Side-chain changes in a minibinder against a DUF3006 protein

The target is a DUF3006 domain-containing protein from Caryophanon.

Target sequence: MPLTEYTLDRYEHDYAIFLKRPEECEQLLVHRSEMLGTAQAGDICTVIPQNGKFIVQVLSNKTKQVQHQAEDLLAKLRNKKKRT

Starting binder, a 93-residue minibinder: SLSARELLQGILKALLAMSDDEFREEMRENHQTIFDIMGIYLHKEGDPELGSKYRKRREIYQAAPESKKALRTLKRLMKMVYDEIEELVKAAQ

Modelled complex:
Amino acid sequence: MPLTEYTLDRYEHDYAIFLKRPEECEQLLVHRSEMLGTAQAGDICTVIPQNGKFIVQVLSNKTKQVQHQAEDLLAKLRNKKKRT
Amino acid sequence: SLSARELLQGILKALLAMSDDEFREEMRENHQTIFDIMGIYLHKEGDPELGSKYRKRREIYQAAPESKKALRTLKRLMKMVYDEIEELVKAAQ
Repeated sequence: MPLTEYTLDRYEHDYAIFLKRPEECEQLLVHRSEMLGTAQAGDICTVIPQNGKFIVQVLSNKTKQVQHQAEDLLAKLRNKKKRT
Repeated sequence: SLSARELLQGILKALLAMSDDEFREEMRENHQTIFDIMGIYLHKEGDPELGSKYRKRREIYQAAPESKKALRTLKRLMKMVYDEIEELVKAAQ
């Protein structure tokens, strides 16, 4: 099974609020005391429940991939604009 | 390389200049990339109220991606985000 990816949306009080990617319609709330690993708002992460804790791993290569895809899209959009 | 804000600013500028039909076609082809970069910006830098509105509009779009109403509502949200970015850039000058 492929690992489910989440975006860390924010911290509220003692909870990290993760949104299931890519739709970000489903929330996963993780109490900070049960969280192993660190993340900042906007990080794309895996969140794996294990032994009463949640192992959080930031996927920095995924964020770079998204940025590269956005760069390509911007270039395409600017090229379309020039042709019209 | 460009920041998420700079990338989003350029992408939104282009999308908002499109006709409704062109916008619909662009969203059909590229919605995932557009949503990903919007999310990165809004989660890190954006107004939390806009983030909440964005997630609701995205959900509505994903449920009915060919709906003219859903697309117009999403485009309106994109305008609000673009205006926020423009105000931030202006204030920094």

All structures and outcomes described here come from computation, and none reflects a measured affinity.

The first mutant carries Q62E, which is predicted to be tolerated, with binding about the same. Gln62, in the binder's third helix, rests against the target's Glu23, whereas the glutamate only grazes it. The binder's Arg58 meanwhile gains a hydrogen bond to the backbone of target Pro22. The starting sequence remains the best design so far.

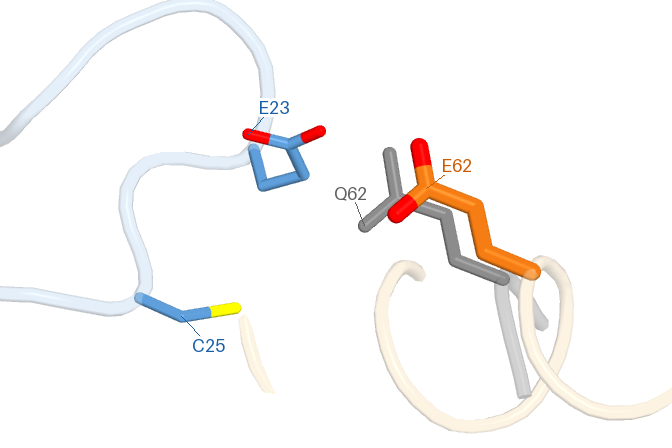
Q62E near target Glu23 and Cys25, with the old side chain in gray, the new one in orange and target residues in blue. In every panel, a dashed line is a polar contact in that particular model; the text counts only contacts that most of the models share.

The next mutant combines A14E, I40L and E59K, and is a better predicted binder. In the binder's first helix, Glu14 keeps the contact that alanine made with target Leu77 and adds a salt bridge to target Lys81. In the second helix, Leu40 lies against the target's Thr63 and Gln67, where isoleucine met Val66. Position 59 only brushes target Cys25 with either charge, and binder Thr33 loses contact with target Ala70. The new ion pair and the repacking are both plausible contributors, but their effects cannot be separated. All three changes are carried forward.

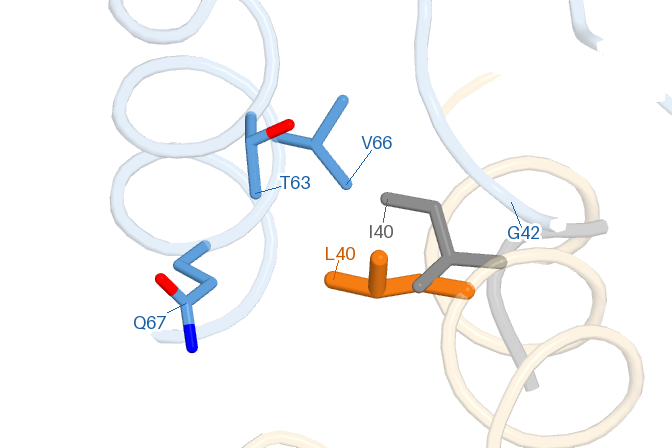
I40L among the target's Gly42, Thr63, Val66 and Gln67.

With L7E, E14D and R58E together, computed binding goes down. The binder's Leu7 lies across the target's Gln67, Ala70 and Glu71; a glutamate there contacts target Leu74 instead and brings a negative charge close to Glu71. Binder Glu58 likewise replaces a salt bridge to target Glu24 with a like-charge pairing. Asp14, although shorter than glutamate, still bridges to target Lys81. The repulsive pairings are the likelier cause, though this mutant isolates neither, and it is set aside.

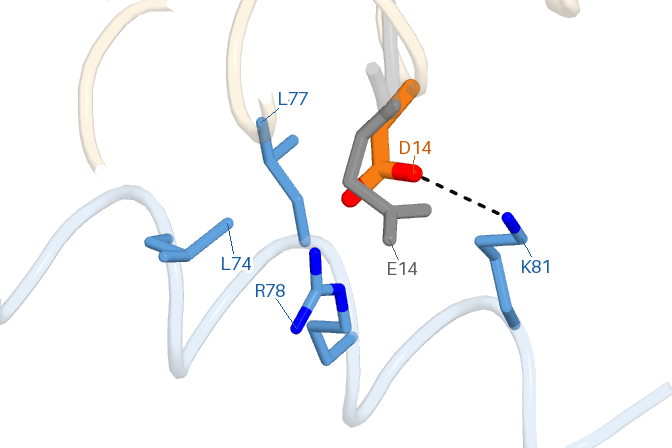
E14D beside the target's Leu74, Leu77, Arg78 and Lys81.

The combination of E14K, Q32V and L40E is predicted to destabilize the complex. Binder Lys14 touches the target's Leu77 and Arg78 but gives up the salt bridge to Lys81, placing a positive charge on an already basic stretch. Val32 loses both the packing and the backbone hydrogen bond that glutamine made with target Pro22. Glu40 only skims the target's Thr63 and Gln67, where leucine sat firmly. Any of these losses could matter, and none of the changes is kept.

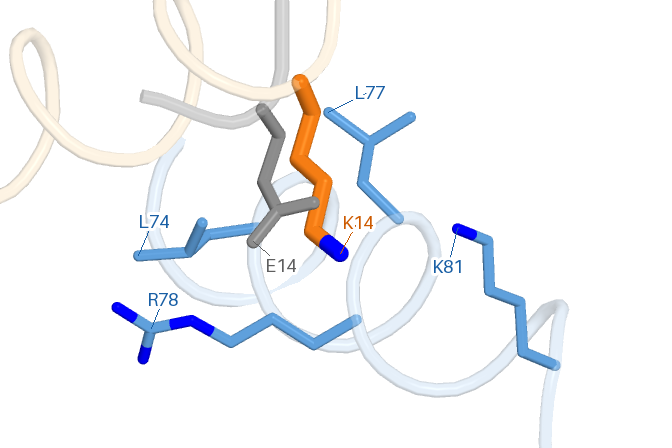
E14K with target Leu74, Leu77, Arg78 and Lys81.

Q62K leaves computed binding essentially unchanged. In the best design so far, binder Gln62 donates a hydrogen bond to the backbone of target Glu23. Lysine preserves it, packs against that residue and also reaches the backbone of target Pro22. Since amide, acidic and basic side chains all fare alike here, the position appears to contribute little. Glutamine stays.

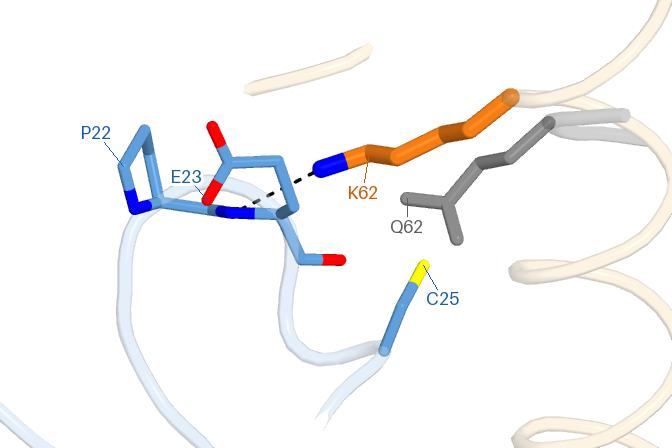
Q62K next to the target's Pro22, Glu23 and Cys25.

R58E on its own is predicted to be damaging. The binder's Arg58 lies along target Glu24 and forms a salt bridge with it, while the glutamate finds no lasting partner. This suggests that the acidic loop of the target favors a positive side chain opposite it, and that R58E accounts for at least part of the earlier loss with L7E and E14D. Arginine is retained.

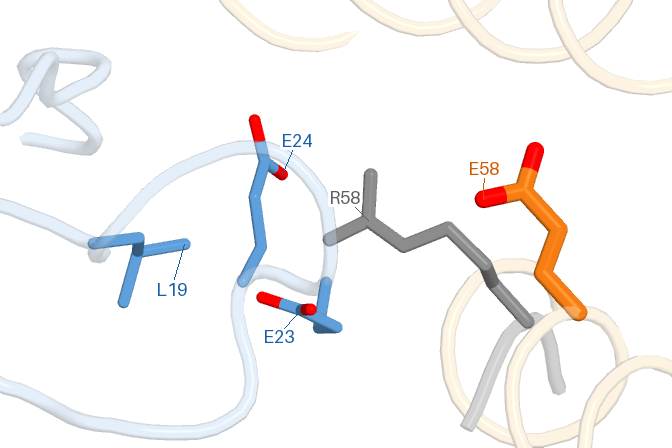
R58E facing target Leu19, Glu23 and Glu24.

The L2A mutant is predicted to bind about as well as the best design so far. Leu2, in the loop at the binder's N terminus, makes only glancing contact with the target's Gln67, Glu71 and Leu74. Alanine still grazes the first two, so the shorter side chain seems to give up little. The change is not adopted.

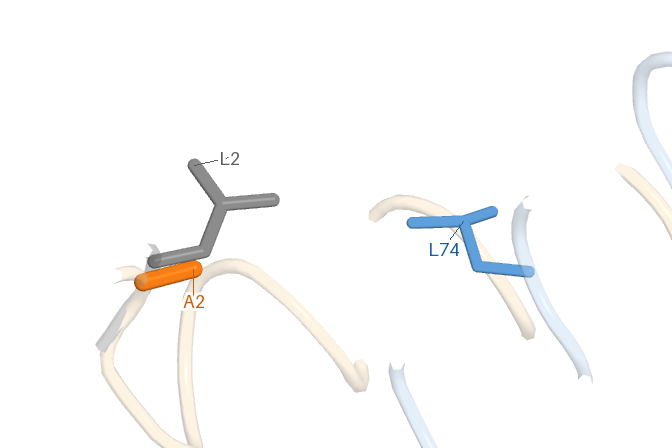
L2A near the target's Leu74.

D20E also makes no appreciable difference to computed binding. Position 20 lies in the binder's second helix, and neither acid has a persistent contact with the target. The change preserves the charge and adds only a methylene group away from the interface, which fits the outcome. Aspartate remains.

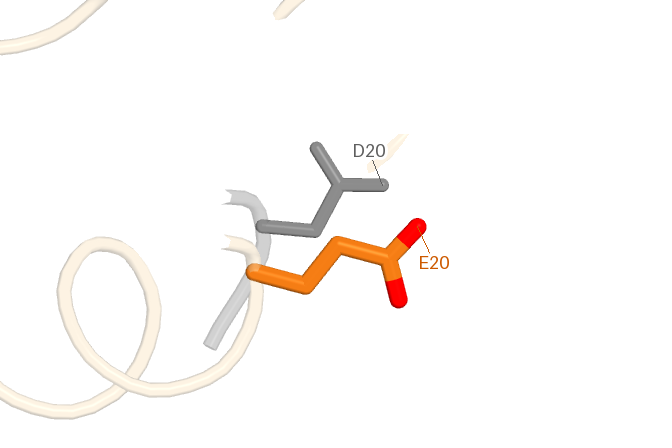
D20E, with no target residue close enough to be drawn.

T33W is predicted to be tolerated, without a gain. Thr33, in the binder's second helix, contacts the target's Gln69 and Leu73, and tryptophan meets the same residues. There is evidently room for a large ring, but it recruits no new partner, and threonine is kept.

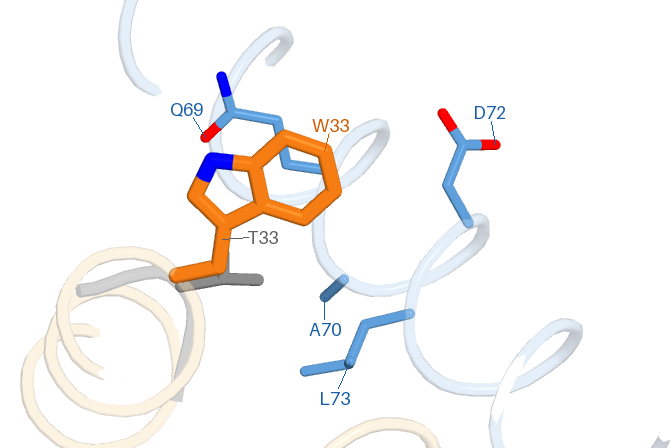
T33W against target Gln69, Ala70, Asp72 and Leu73.

A mutant bearing I11N, N30T and R55G is predicted to bind far more weakly. The binder's Ile11 sits in a nonpolar patch formed by the target's Ala70, Leu73, Leu74 and Leu77. Asparagine makes hydrogen bonds to the backbone there, but loses Leu77 and puts a polar amide among hydrocarbon groups. Gly55 removes the salt bridge from the binder's Arg55 to target Asp9, and glycine also tends to weaken a helix. Thr30 touches target Leu73, as asparagine did. The loss cannot be assigned to one change, and all three are discarded.

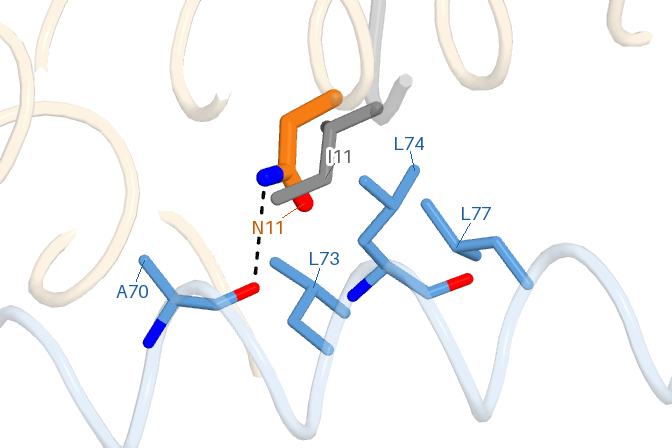
I11N amid the target's Ala70, Leu73, Leu74 and Leu77.

L88K is predicted to stabilize the complex by a large margin. Position 88 is in the binder's fourth helix, and neither leucine nor lysine makes steady contact with the target, so the contacts do not explain the gain. Lysine may suit the binder's own surface or fold better, but this is conjecture. The mutant becomes the best design so far.

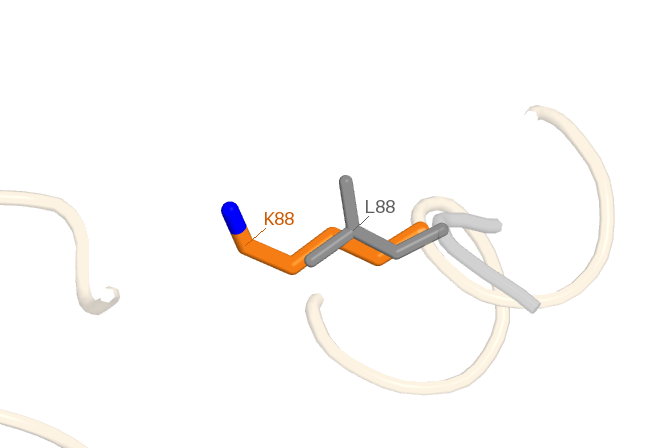
L88K, which has no target residue near enough to show.

On this new background, L2D gives a poorer predicted binder. Like alanine before it, aspartate loses the light contact with target Leu74 and only brushes Gln67 and Glu71. Alanine was tolerated, so the negative charge near target Glu71 is a more plausible culprit than the lost bulk, although the contact is faint. Leucine stays.

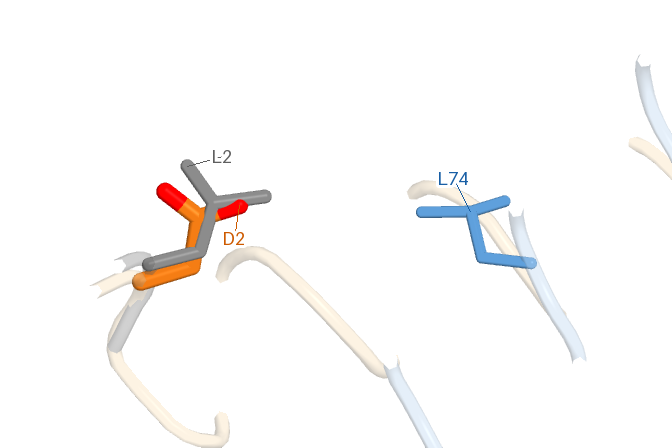
L2D close to target Leu74.

Computed binding drops sharply with N30Q. In the binder's second helix, both asparagine and glutamine contact target Leu73, and the one loss elsewhere is the hydrogen bond from binder Arg58 to the backbone of target Pro22. These contacts do little to explain so large an effect. The position may be sensitive to side-chain shape, which would also fit the poor result of the mutant containing N30T. Asparagine is retained.

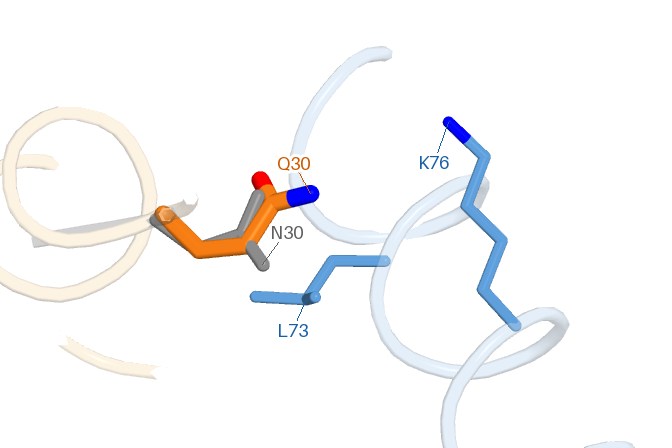
N30Q beside the target's Leu73 and Lys76.

The L2M mutant is predicted to bind more weakly. Methionine settles against target Leu74, which the binder's leucine only grazes, and no longer brushes target Gln67 or Glu71. The firmer nonpolar contact offers no obvious reason for the decline, and the change is dropped.

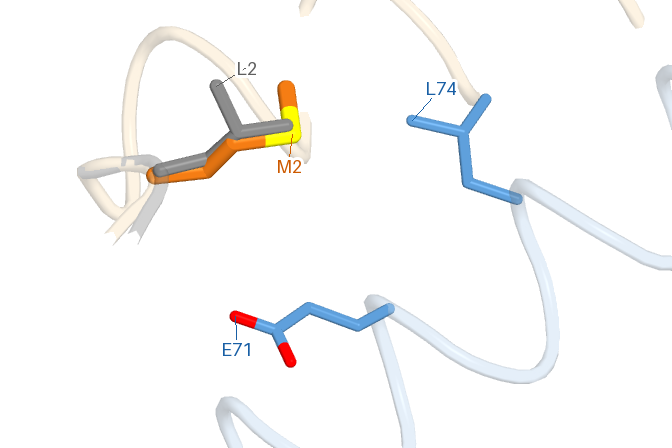
L2M with target Glu71 and Leu74.

L74A, in the binder's fourth helix, is predicted to be neutral. Neither side chain has a lasting contact with the target. Elsewhere, the binder's Arg58 loses its salt bridge to target Glu24, while binder His43 and Tyr54 gain hydrogen bonds to that glutamate, which may compensate. The best design so far is unchanged.

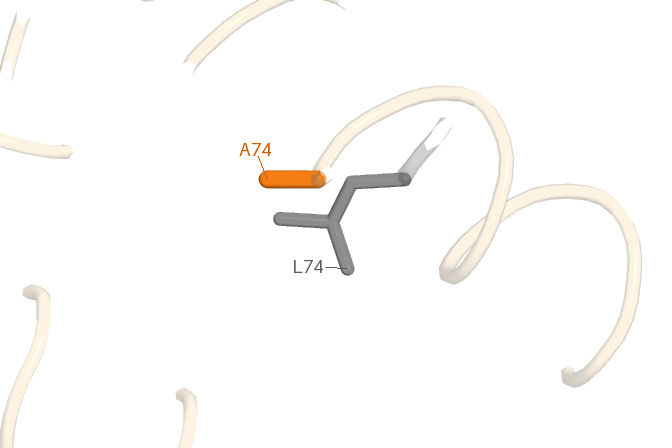
L74A in the binder, too far from the target for any of its residues to be drawn.

E14Y is predicted to be severely damaging. The binder's tyrosine spreads over the target's Leu74, Leu77, Arg78 and Lys81, a broader surface than glutamate covers, but the salt bridge to Lys81 is gone. Together with the mutants containing alanine and lysine here, this suggests that an acid suits the site better, and the bulky ring may carry a further cost. Glutamate is kept.

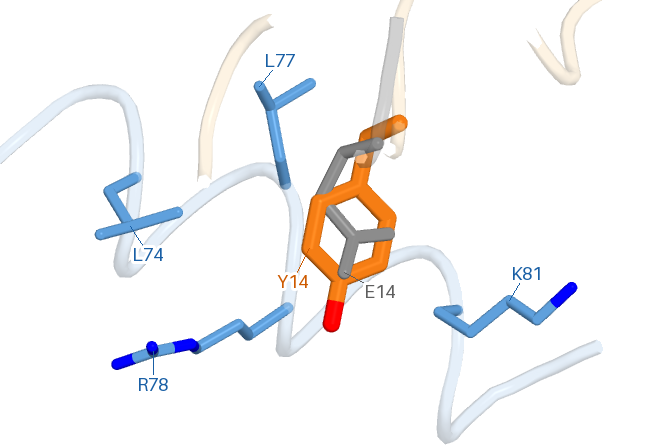
E14Y across the target's Leu74, Leu77, Arg78 and Lys81.

Y54E is predicted to destabilize the complex. Tyr54, in the binder's third helix, lightly touches target Glu24, and glutamate makes no steady contact at all. Binder Arg55 also stops packing against target Asp9. As with R58E, an acid facing this acidic region may be unwelcome, though the ring could also support the binder's own fold. Tyrosine remains.

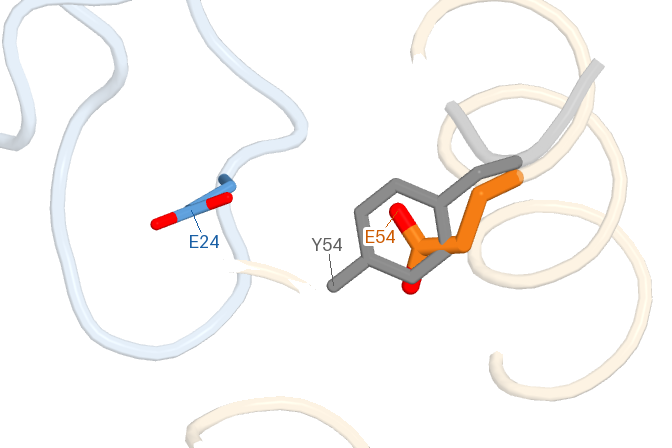
Y54E opposite target Glu24.

H43R is predicted to be advantageous. His43, in the binder's second helix, packs against the target's Thr7, Asp9, Ala41 and Gly42 and forms hydrogen bonds with Asp9. Arginine keeps that packing and makes salt bridges to both Asp9 and Glu24 of the target. Its reach and dependable positive charge probably suit these carboxylates better than the often neutral histidine. Nearby, binder Arg58 trades hydrogen bonds to the backbone of target Pro22 and Glu23 for one to that of Glu24. The change is carried forward.

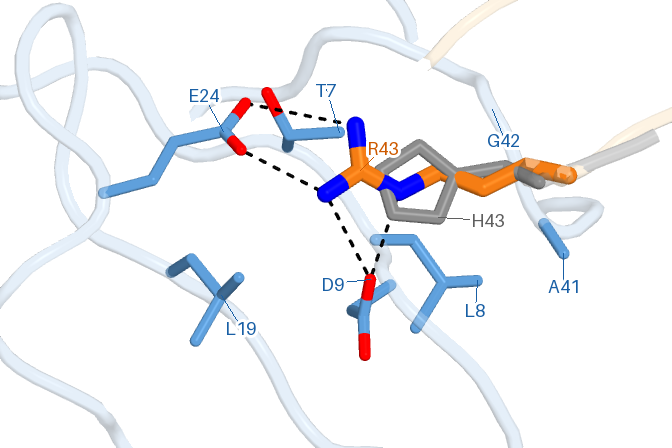
H43R among target residues including Thr7, Asp9, Glu24, Ala41 and Gly42.

The best design overall carries A14E, I40L, H43R, E59K and L88K. It is a far better predicted binder than the starting sequence, and its interface is modelled with confidence.

Final binder: SLSARELLQGILKELLAMSDDEFREEMRENHQTIFDIMGLYLRKEGDPELGSKYRKRRKIYQAAPESKKALRTLKRLMKMVYDEIEEKVKAAQ

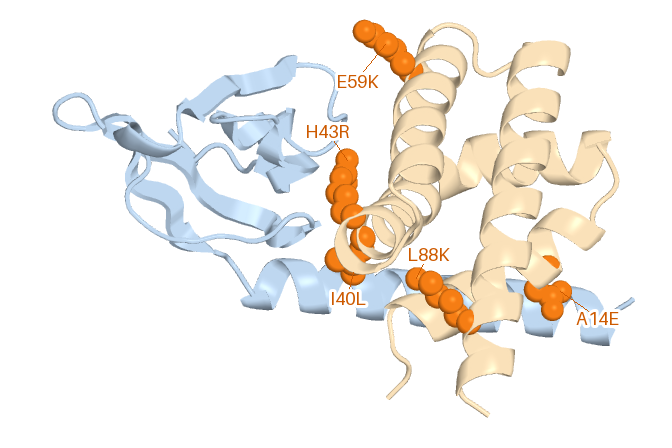
The final complex, with the target in pale blue, the binder in pale orange and the side chains that differ from the start as orange spheres.

Against the target's helix, the predictions favor nonpolar side chains: the binder's Leu7, Ile11, Ile34 and Ile37 cover the surface around target Ala70, Leu73, Leu74 and Leu77, and Leu40 meets Thr63 and Gln67. This reading rests mainly on contacts, since positions 7, 11 and 40 changed only alongside others. Binder Asn30 is best left as it is. Acids suit the basic end of that helix, where binder Glu26 pairs with target Lys80 and Glu14 is favored over tyrosine, although its bridge to target Lys81 is absent from the final model.

Opposite the target's Asp9 and Glu24, the predictions favor arginine at binder positions 43 and 58, supported by Arg55. Binder Asp36 and Lys44 add ion pairs with target Arg21 and Asp43, respectively. Binder positions 20, 33, 62 and 74 tolerate the changes tried, and lysine is strongly favored at 88 despite making no steady contact. The predictions argue against acids at binder positions 2, 54 and 58, methionine at 2, glutamine at 30 and tyrosine at 14, and, less certainly, against polar side chains on the nonpolar face.